Researcher: How can an antibody grip a helical surface where greasy side chains lie among charged and polar ones? The target is a DNA-binding protein from Serinicoccus.

Target sequence: MAGPRFLTLTDVADTLNVSLSQVKALVRSGDLPGVKLGGRGVWRVEAAELEAYIQRMYTRTRESLHLGDGP

Starting antibody Fv: VH: EVQLQQSGPGLVKPSQTLSLTCAISGDSITSHFAVWNWIRQSPSRGLEWLGRTLYQYKWYNDYAVSVKSRITINPDTSKNQFSLQLNSVTPEDTAVYYCARARINILAPGVSLNLDVWGQGTMVTVSS VL: QAVVTQPASVSGSPGQSITISCTGTSSDIGDDYYVSWYQQHPGKAPKLIIYEDSKRPSGISYRFSGSKSGNTASLTISGLQAEDEANYYCSSSRKRISFGGGTKVTVL

In silico complex, binder last:
């Protein structure tokens, strides 16, 4: 896990290839755990939580494309 | 921004192996939810998807039934490129060959693959 | 392997609207399988113009619209212009990508 331990929601959107508003929805629903910082509410996502989310989405992708067993 | 640059010979003799390379700039071949494809186009068959490779902690390949016995797609992470090898070619393999990136929309309710970036194309003629 | 069918050609006059159909079997173009559309000018690579049935990538004119009903997807080009003269291909995102045979659009 090179790079910052906490990611901005824009960084997350770029990584997942989704819109910023979609990332905000994922964080609010708890599908992607985040933390709200500061008095005005600045969201961050821990890099480990993003990695866990990616692993879940990889499994979904393999099933949808019928690619068989992966790691 | 993201560009795919193809290279490889344009003339191949029958029974030989067609080999092409696609170099990626502006993106990583291991980018999450990217799928790397080869497609060909001829007047008689139009656009024909040949196969893909994608990285999810290991490499997965998937090939069109029509060419499955003759095709290999090899990723090369260190060079940020992927290749096509098509064995035992005949004149029916004469076509323009394209590489293309597909992006998976992980939030779509169905299967979503978008071929959003294409290489410039390589005309390959199979002839004596 | 999905099999999708397009008309061989469609023509229209400048300023008119035209529609290109893309029809598959019941399992090729359904609720779970999105259709994409590609525009190709002679000598050029295909360019994505519609994805997920009806969405436009950034930079694609609003004159291009897509829809899907039942087993048929449609590409509509409104306000037809000379530069719209090209080949148009639909594709299904079923398990393995499948392309239609292409439609040549002629602007009269």
């Amino acid at each position: 896990m090179a790079g910052p331990r906490f990611l901005t929601l824009t960084d997350v959107a770029d990584t997942l290839n989704v819109s910023l508003s979609q990332v905000k929805a994922l964080v609010r629903s708890g599908d992607l755990p985040g933390v709200k910082l500061g008095g005005r509410g600045v969201w961050r996502v821990e890099a480990a939580e993003l990695e866990a989310y990616i692993q879940r989405m990889y499994t979904r992708t393999r099933e949808s494309l019928h690619l068989g067993d992966g790691p | 921004e993201v560009q795919l640059q193809q290279s490889g010979p344009g003339l191949v003799k029958p029974s030989q192996t067609l080999s092409l390379t696609c170099a990626i700039s502006g993106d990583s071949i291991t980018s999450h939810f990217a799928v790397w494809n080869w497609i060909r186009q001829s007047p008689s068959r139009g656009l024909e998807w040949l196969g893909r490779t994608l990285y999810q902690y290991k490499w997965y390949n998937d090939y069109a039934v029509s060419v499955k016995s003759r095709i290999t797609i090899n990723p090369d992470t260190s060079k940020n490129q992927f290749s096509l090898q098509l064995n035992s070619v005949t004149p029916e393999d004469t076509a323009v060959y394209y590489c293309a990136r597909a992006r998976i929309n992980i939030l779509a309710p169905g299967v979503s693959l978008n071929l959003d970036v294409w290489g410039q194309g390589t005309m390959v003629t199979v002839s004596s | 392997q999905a099999v999708v069918t397009q008309p061989a050609s469609v023509s229209g006059s400048p300023g008119q609207s035209i529609t290109i159909s893309c029809t598959g079997t019941s399992s090729d173009i359904g609720d779970d399988y999105y259709v994409s559309w590609y525009q190709q000018h002679p000598g050029k690579a295909p360019k994505l113009i519609i994805y997920e049935d009806s969405k436009r990538p950034s930079g694609i004119s609003y004159r291009f619209s897509g829809s899907k009903s039942g087993n048929t997807a449609s590409l509509t080009i409104s306000g037809l212009q000379a530069e719209d003269e090209a080949n148009y291909y639909c594709s299904s995102s079923r398990k393995r990508i499948s392309f239609g045979g292409g439609t040549k659009v002629t602007v009269l």

Modeller: Every structure and binding effect here is computed, not measured. Numbering is sequential along each chain, and residues without a heavy-chain or light-chain label are the target's. Initially, heavy-chain CDR1 and CDR2 gather around Y58, heavy-chain CDR3 reaches L26 and R60, and light-chain CDR3 meets H66.

Researcher: Heavy-chain Q56 lies against Y58 and hydrogen-bonds to R62, while heavy-chain V111 grazes S64 and L65. Is the heavy-chain Q56K and V111A variant predicted to bind worse?

Modeller: Yes, far worse, so the start remains the parent sequence. No reliable pose emerges. Lysine may repel R62, but the replacements' effects cannot be separated.

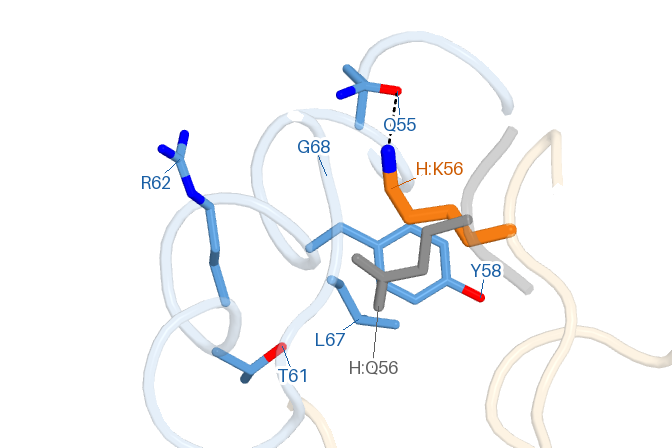
Heavy-chain Q56K near Y58 and R62, with the old side chain gray, the new one orange and target residues blue. Here and below, any dashes link polar atoms that lie close in one sampled model; the text counts only contacts that most of the models share.

Researcher: Heavy-chain R52 skims L65, and light-chain K95 rests on H66. Would heavy-chain R52Y with light-chain K95R disrupt modelled binding?

Modeller: No, the pair enhances predicted binding and enters the parent sequence. The tyrosine brushes L65 and L67, while the arginine contacts L65 and H66, hydrogen-bonding to the latter. Heavy-chain V111 settles onto L65, though heavy-chain L54 loosens from L67. Better coverage around L65 and H66 may explain the gain.

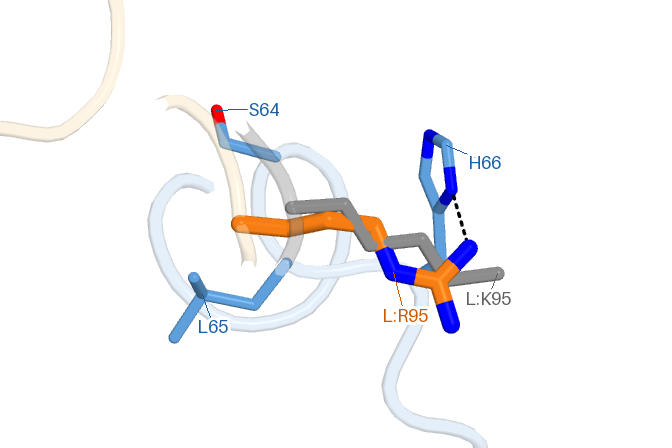
Light-chain K95R beside S64, L65 and H66.

Researcher: Heavy-chain Y57 hydrogen-bonds to E51 and contacts Q55 and Y58. Heavy-chain Y60 hydrogen-bonds to D69 and contacts R62 and L67. Tell me what heavy-chain Y57R and Y60R do to predicted affinity.

Modeller: They lower it sharply. The arginines find new hydrogen bonds and a salt bridge to D69, but both approach the positive R62, which loses its bond to heavy-chain Q56. Repulsion probably outweighs the gains.

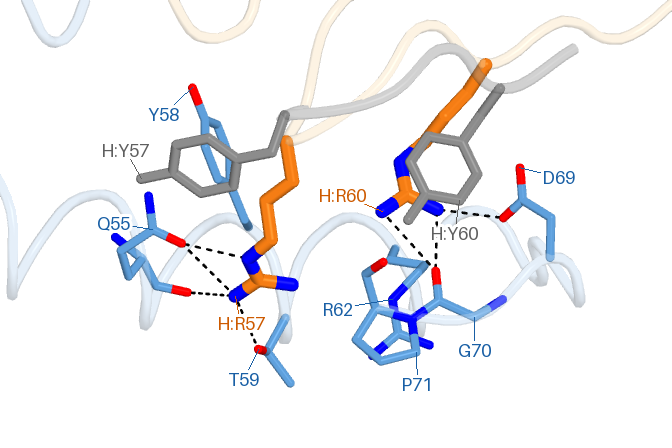
Heavy-chain Y57R and Y60R among Q55, Y58, R62 and D69.

Researcher: Heavy-chain Y52 brushes L65 and L67, and heavy-chain V111 sits against S64 and L65. What consequence do heavy-chain Y52W and V111P have for computed binding?

Modeller: It becomes weaker. Tryptophan presses on both leucines, but proline keeps only L65, and light-chain R95 shifts from the H66 side chain to the target's backbone. That rearrangement may cost more than the added packing returns.

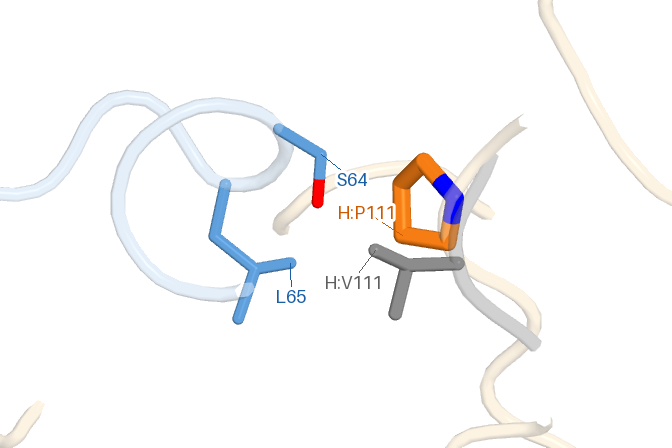
Heavy-chain V111P beside S64 and L65.

Researcher: Heavy-chain Q56 engages Y58 and R62, and heavy-chain Y60 engages R62, L67 and D69. After heavy-chain Q56V and Y60L, is the antibody expected to bind more or less avidly?

Modeller: Apparently neither, so the parent sequence stays. Valine fits against Y58, T61 and R62, and leucine against R62 and L67. Nonpolar contact plausibly offsets the lost hydrogen bonds. Heavy-chain Y57 also trades its E51 bond for bonds to T59 and the Q55 backbone.

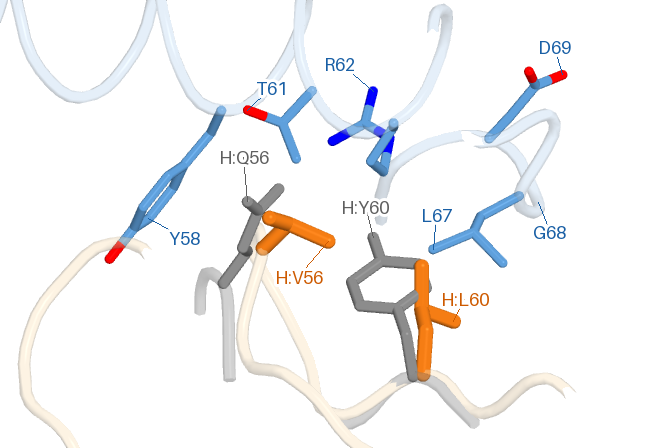
Heavy-chain Q56V and Y60L near Y58, T61, R62 and L67.

Researcher: Heavy-chain G110 has no lasting target contact, and light-chain R94 grazes L65. Do heavy-chain G110I and light-chain R94Y undermine the parent sequence's predicted grip?

Modeller: No, they build on it, and both are carried forward. Isoleucine only skims R60 and tyrosine makes no consistent contact, but the heavy-chain P109 backbone gains a hydrogen bond to R60. The benefit may be indirect, perhaps a steadier loop once the flexible glycine is gone.

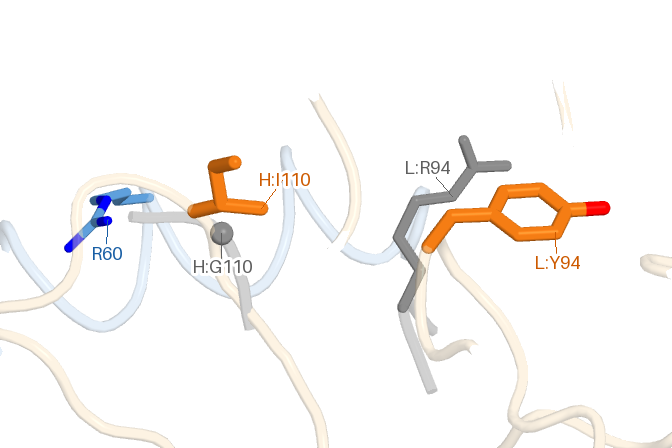
Heavy-chain G110I and light-chain R94Y, shown with R60.

Researcher: Heavy-chain Y52 now rests on L67, and heavy-chain Y55 brushes Y58. Is the heavy-chain Y52W and Y55I variant expected to bind worse?

Modeller: Yes, worse. Both positions keep their contacts, and light-chain Y94 gains a hydrogen bond to H66, but heavy-chain Y57 loses its bond to E51. Both steps containing this tryptophan fall short, hinting at excess bulk, though neither isolates it.

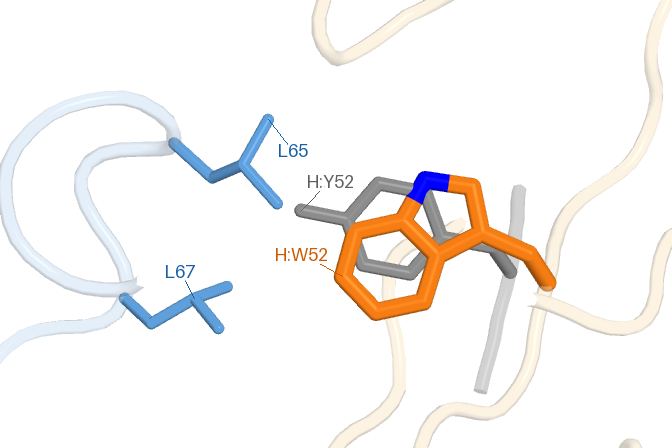
Heavy-chain Y52W beside L65 and L67.

Researcher: Heavy-chain F33 nestles against I54, M57 and Y58, and heavy-chain Y60 against R62 and L67. Would heavy-chain F33P and Y60N disrupt predicted binding?

Modeller: Yes, severely, and the complex has no dependable arrangement. Removing both aromatic rings probably strips away hydrophobic contact, and proline may also distort its loop.

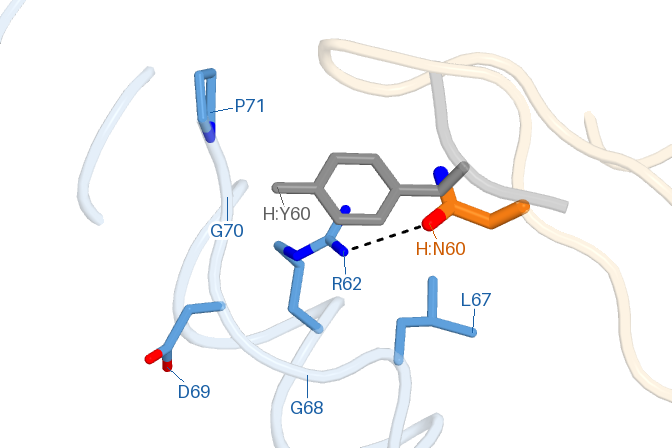
Heavy-chain Y60N near R62, L67 and D69.

Researcher: Heavy-chain R103 touches N17, while light-chain R95 lies against H66 and hydrogen-bonds to it. Tell me what heavy-chain R103K and light-chain R95Y do to computed affinity.

Modeller: They leave it about unchanged and are not kept. Lysine still meets N17, and tyrosine covers L65 and H66, perhaps making up for the missing hydrogen bond.

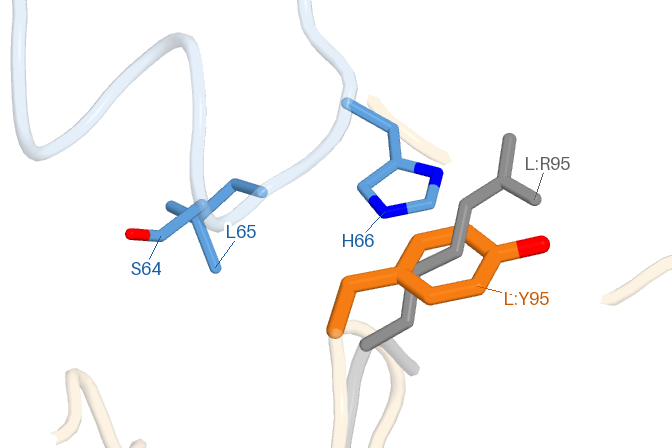
Light-chain R95Y beside S64, L65 and H66.

Researcher: Heavy-chain F33 still covers I54, M57 and Y58, and heavy-chain Y60 covers R62 and L67. What consequence do heavy-chain F33G and Y60E have?

Modeller: Predicted binding becomes much weaker. Glutamate forms a salt bridge with R62 and touches L67, but glycine holds nothing, and hydrogen bonds from heavy-chain Q56 to R62 and heavy-chain P109 to R60 disappear. An added charge pair seemingly cannot replace the lost rings.

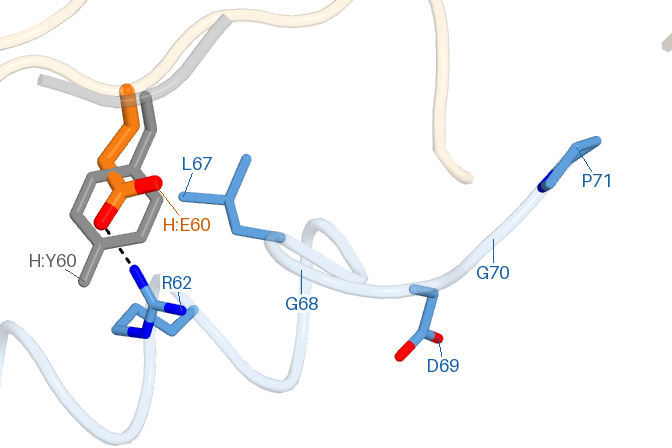
Heavy-chain Y60E near R62, L67 and D69.

Researcher: Heavy-chain L107 meets V18, Q22 and L26, while heavy-chain Y60 meets R62 and L67. After heavy-chain Y60L and L107F, does the modelled antibody bind more or less avidly?

Modeller: More avidly, it seems, and both join the parent sequence. Each keeps its partners. Heavy-chain Q56 gains a hydrogen bond to the Y58 backbone and heavy-chain I104 reaches T61, though heavy-chain I106 leaves L16. Phenylalanine may fill its largely nonpolar patch better, but this step does not isolate it.

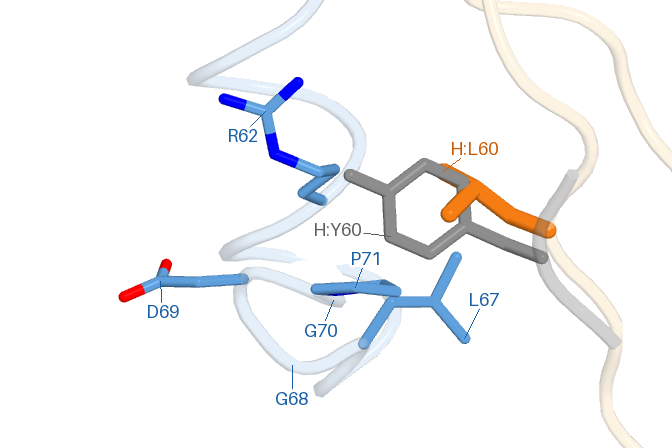
Heavy-chain Y60L near R62, L67 and D69.

Researcher: Heavy-chain L54 skims T61 and L67, while heavy-chain Y57 lies against E51 and Y58, hydrogen-bonding to E51. Do heavy-chain L54D and Y57L undermine the parent sequence's predicted binding?

Modeller: Yes, badly, leaving no trustworthy pose. Leucine cannot supply tyrosine's ring or hydroxyl, and aspartate probably pays to shed water near L67.

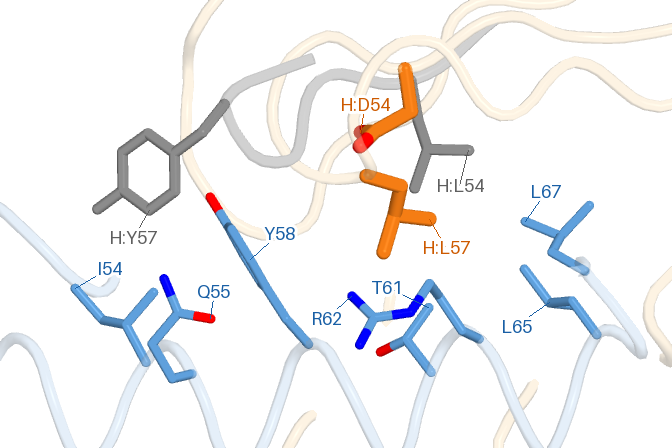
Heavy-chain L54D and Y57L overlaid on the parent sequence's pose, near Y58, T61 and L67.

Researcher: Heavy-chain F33 now contacts M57 and Y58, and heavy-chain Y57 holds E51 and Y58. Is the heavy-chain F33L and Y57W variant predicted to bind worse?

Modeller: Yes, far worse, and its placement is uncertain. Both new side chains are hydrophobic, which suggests that shape, or the tyrosine hydroxyl, matters around Y58.

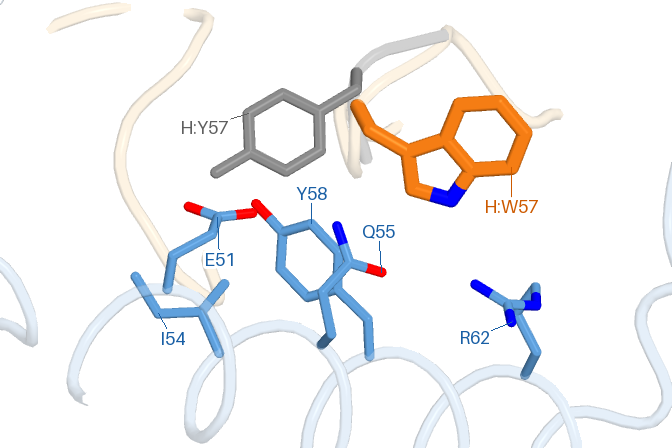
Heavy-chain Y57W overlaid on the parent sequence's pose, near E51, Q55 and Y58.

Researcher: Heavy-chain H32 touches T15 and I54 and hydrogen-bonds to Y58, next to heavy-chain F33 on M57 and Y58. Would heavy-chain H32N and F33L disrupt computed binding?

Modeller: Yes, greatly, with no convincing docked structure. The smaller side chains may fail to reproduce the fit of neighbouring flat rings against the helix.

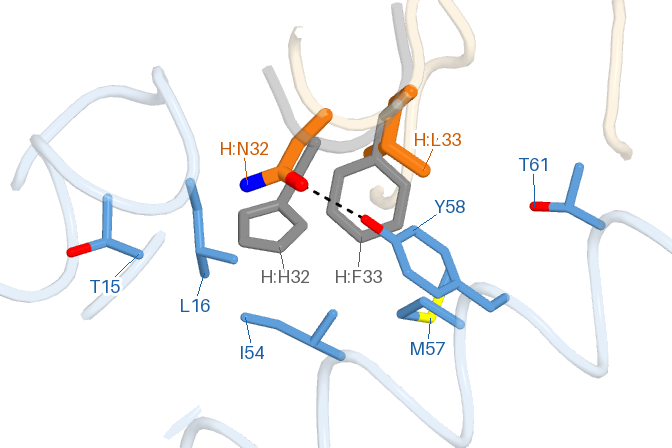
Heavy-chain H32N and F33L near T15, I54, M57 and Y58.

Researcher: Heavy-chain Y57 engages E51 and Y58, and light-chain R95 rests on H66. Tell me what heavy-chain Y57H and light-chain R95I do to modelled affinity.

Modeller: They lower it steeply. Isoleucine retains H66, but histidine only grazes Y58 and misses E51, and heavy-chain I104 leaves T61. The shorter ring is the likelier cause.

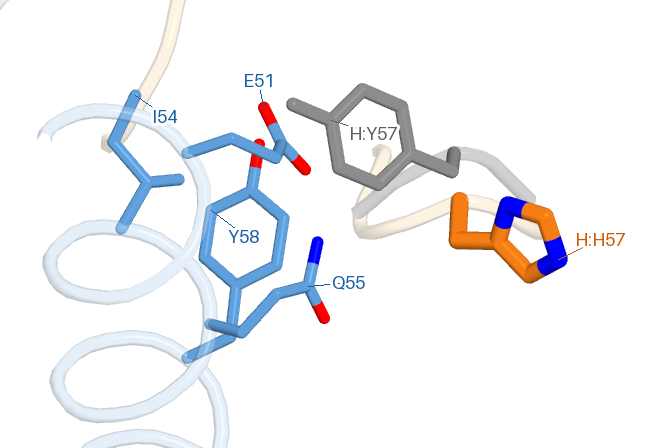
Heavy-chain Y57H near E51, Q55 and Y58.

Researcher: Heavy-chain H32 holds T15, I54 and Y58, while heavy-chain Y52 lightly touches L65 and L67. What consequence do heavy-chain H32K and Y52P have?

Modeller: Predicted binding becomes far weaker. Lysine keeps T15 and I54 and its backbone bonds to N17, but the Y58 hydrogen bond is gone. Proline skims L67, and nearby residues gain contacts with L67, D69 and G70. The lost bond or backbone strain from proline may outweigh these additions.

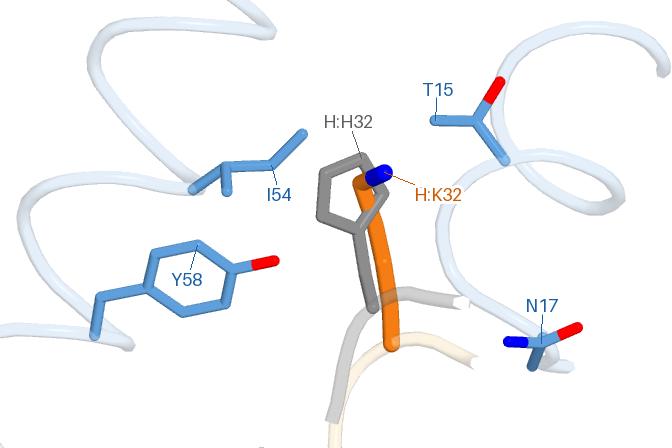
Heavy-chain H32K among T15, N17, I54 and Y58.

Researcher: Heavy-chain L113 leans on L65, and light-chain R95 on H66. After heavy-chain L113I and light-chain R95M, is the antibody expected to bind more or less avidly?

Modeller: Much less avidly, it seems. Isoleucine makes no lasting contact, and methionine merely brushes L65. Uncovering L65 and H66 together probably accounts for the drop.

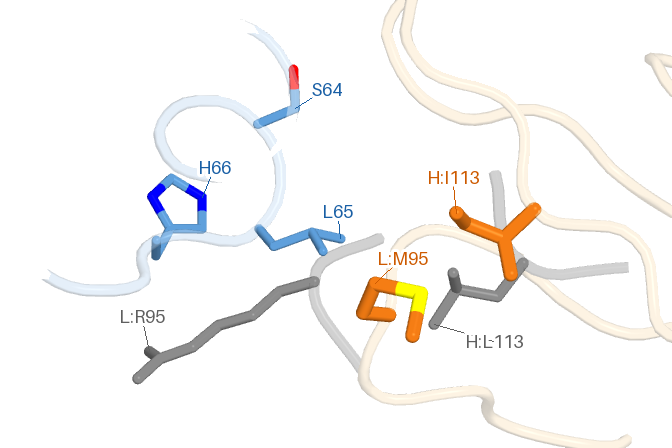
Heavy-chain L113I and light-chain R95M near S64, L65 and H66.

Researcher: Heavy-chain Y55 grazes Y58, and heavy-chain L113 contacts L65. Do heavy-chain Y55R and L113I undermine the parent sequence's predicted binding?

Modeller: Yes, they undermine it. Arginine still grazes Y58 and isoleucine keeps L65 this time, while heavy-chain I104 slips off T61. The contacts offer no clear explanation.

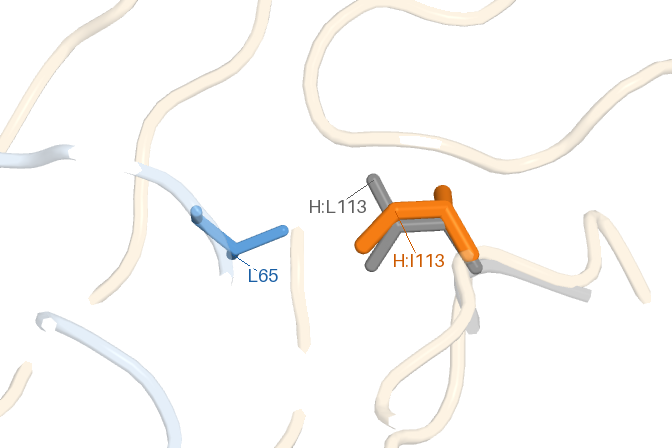
Heavy-chain L113I beside L65.

Researcher: Which design is best overall?

Modeller: The one carrying heavy-chain R52Y, Y60L, L107F and G110I with light-chain R94Y and K95R. It is predicted to bind far better than the start, with a confidently modelled interface.

Final sequence: VH: EVQLQQSGPGLVKPSQTLSLTCAISGDSITSHFAVWNWIRQSPSRGLEWLGYTLYQYKWLNDYAVSVKSRITINPDTSKNQFSLQLNSVTPEDTAVYYCARARINIFAPIVSLNLDVWGQGTMVTVSS VL: QAVVTQPASVSGSPGQSITISCTGTSSDIGDDYYVSWYQQHPGKAPKLIIYEDSKRPSGISYRFSGSKSGNTASLTISGLQAEDEANYYCSSSYRRISFGGGTKVTVL

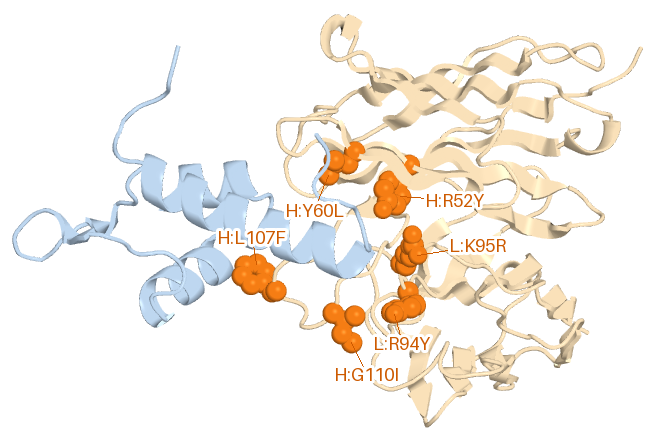
The whole final complex, with the target pale blue, the binder pale orange and side chains that differ from the start as orange spheres.

Researcher: What does this target want from a binder?

Modeller: The predictions favor rings at heavy-chain H32, F33 and Y57 around Y58, with hydrogen bonds to Y58 and E51. Every step altering one of them fares far worse, although replacements always come in pairs. Beside R62, they favor uncharged side chains: glutamine or possibly valine at heavy-chain 56, and leucine or tyrosine at heavy-chain 60.

They also favor a large hydrophobe at heavy-chain 107 against V18, Q22 and L26, and heavy-chain CDR3 backbone hydrogen bonds to R60. L65 suits the nonpolar heavy-chain V111 and L113, while H66 suits arginine or tyrosine at light-chain 95.

They argue against positive charge near R62, tryptophan at heavy-chain 52, isoleucine at heavy-chain 113, proline at the positions tried, and giving up fitted rings for a salt bridge.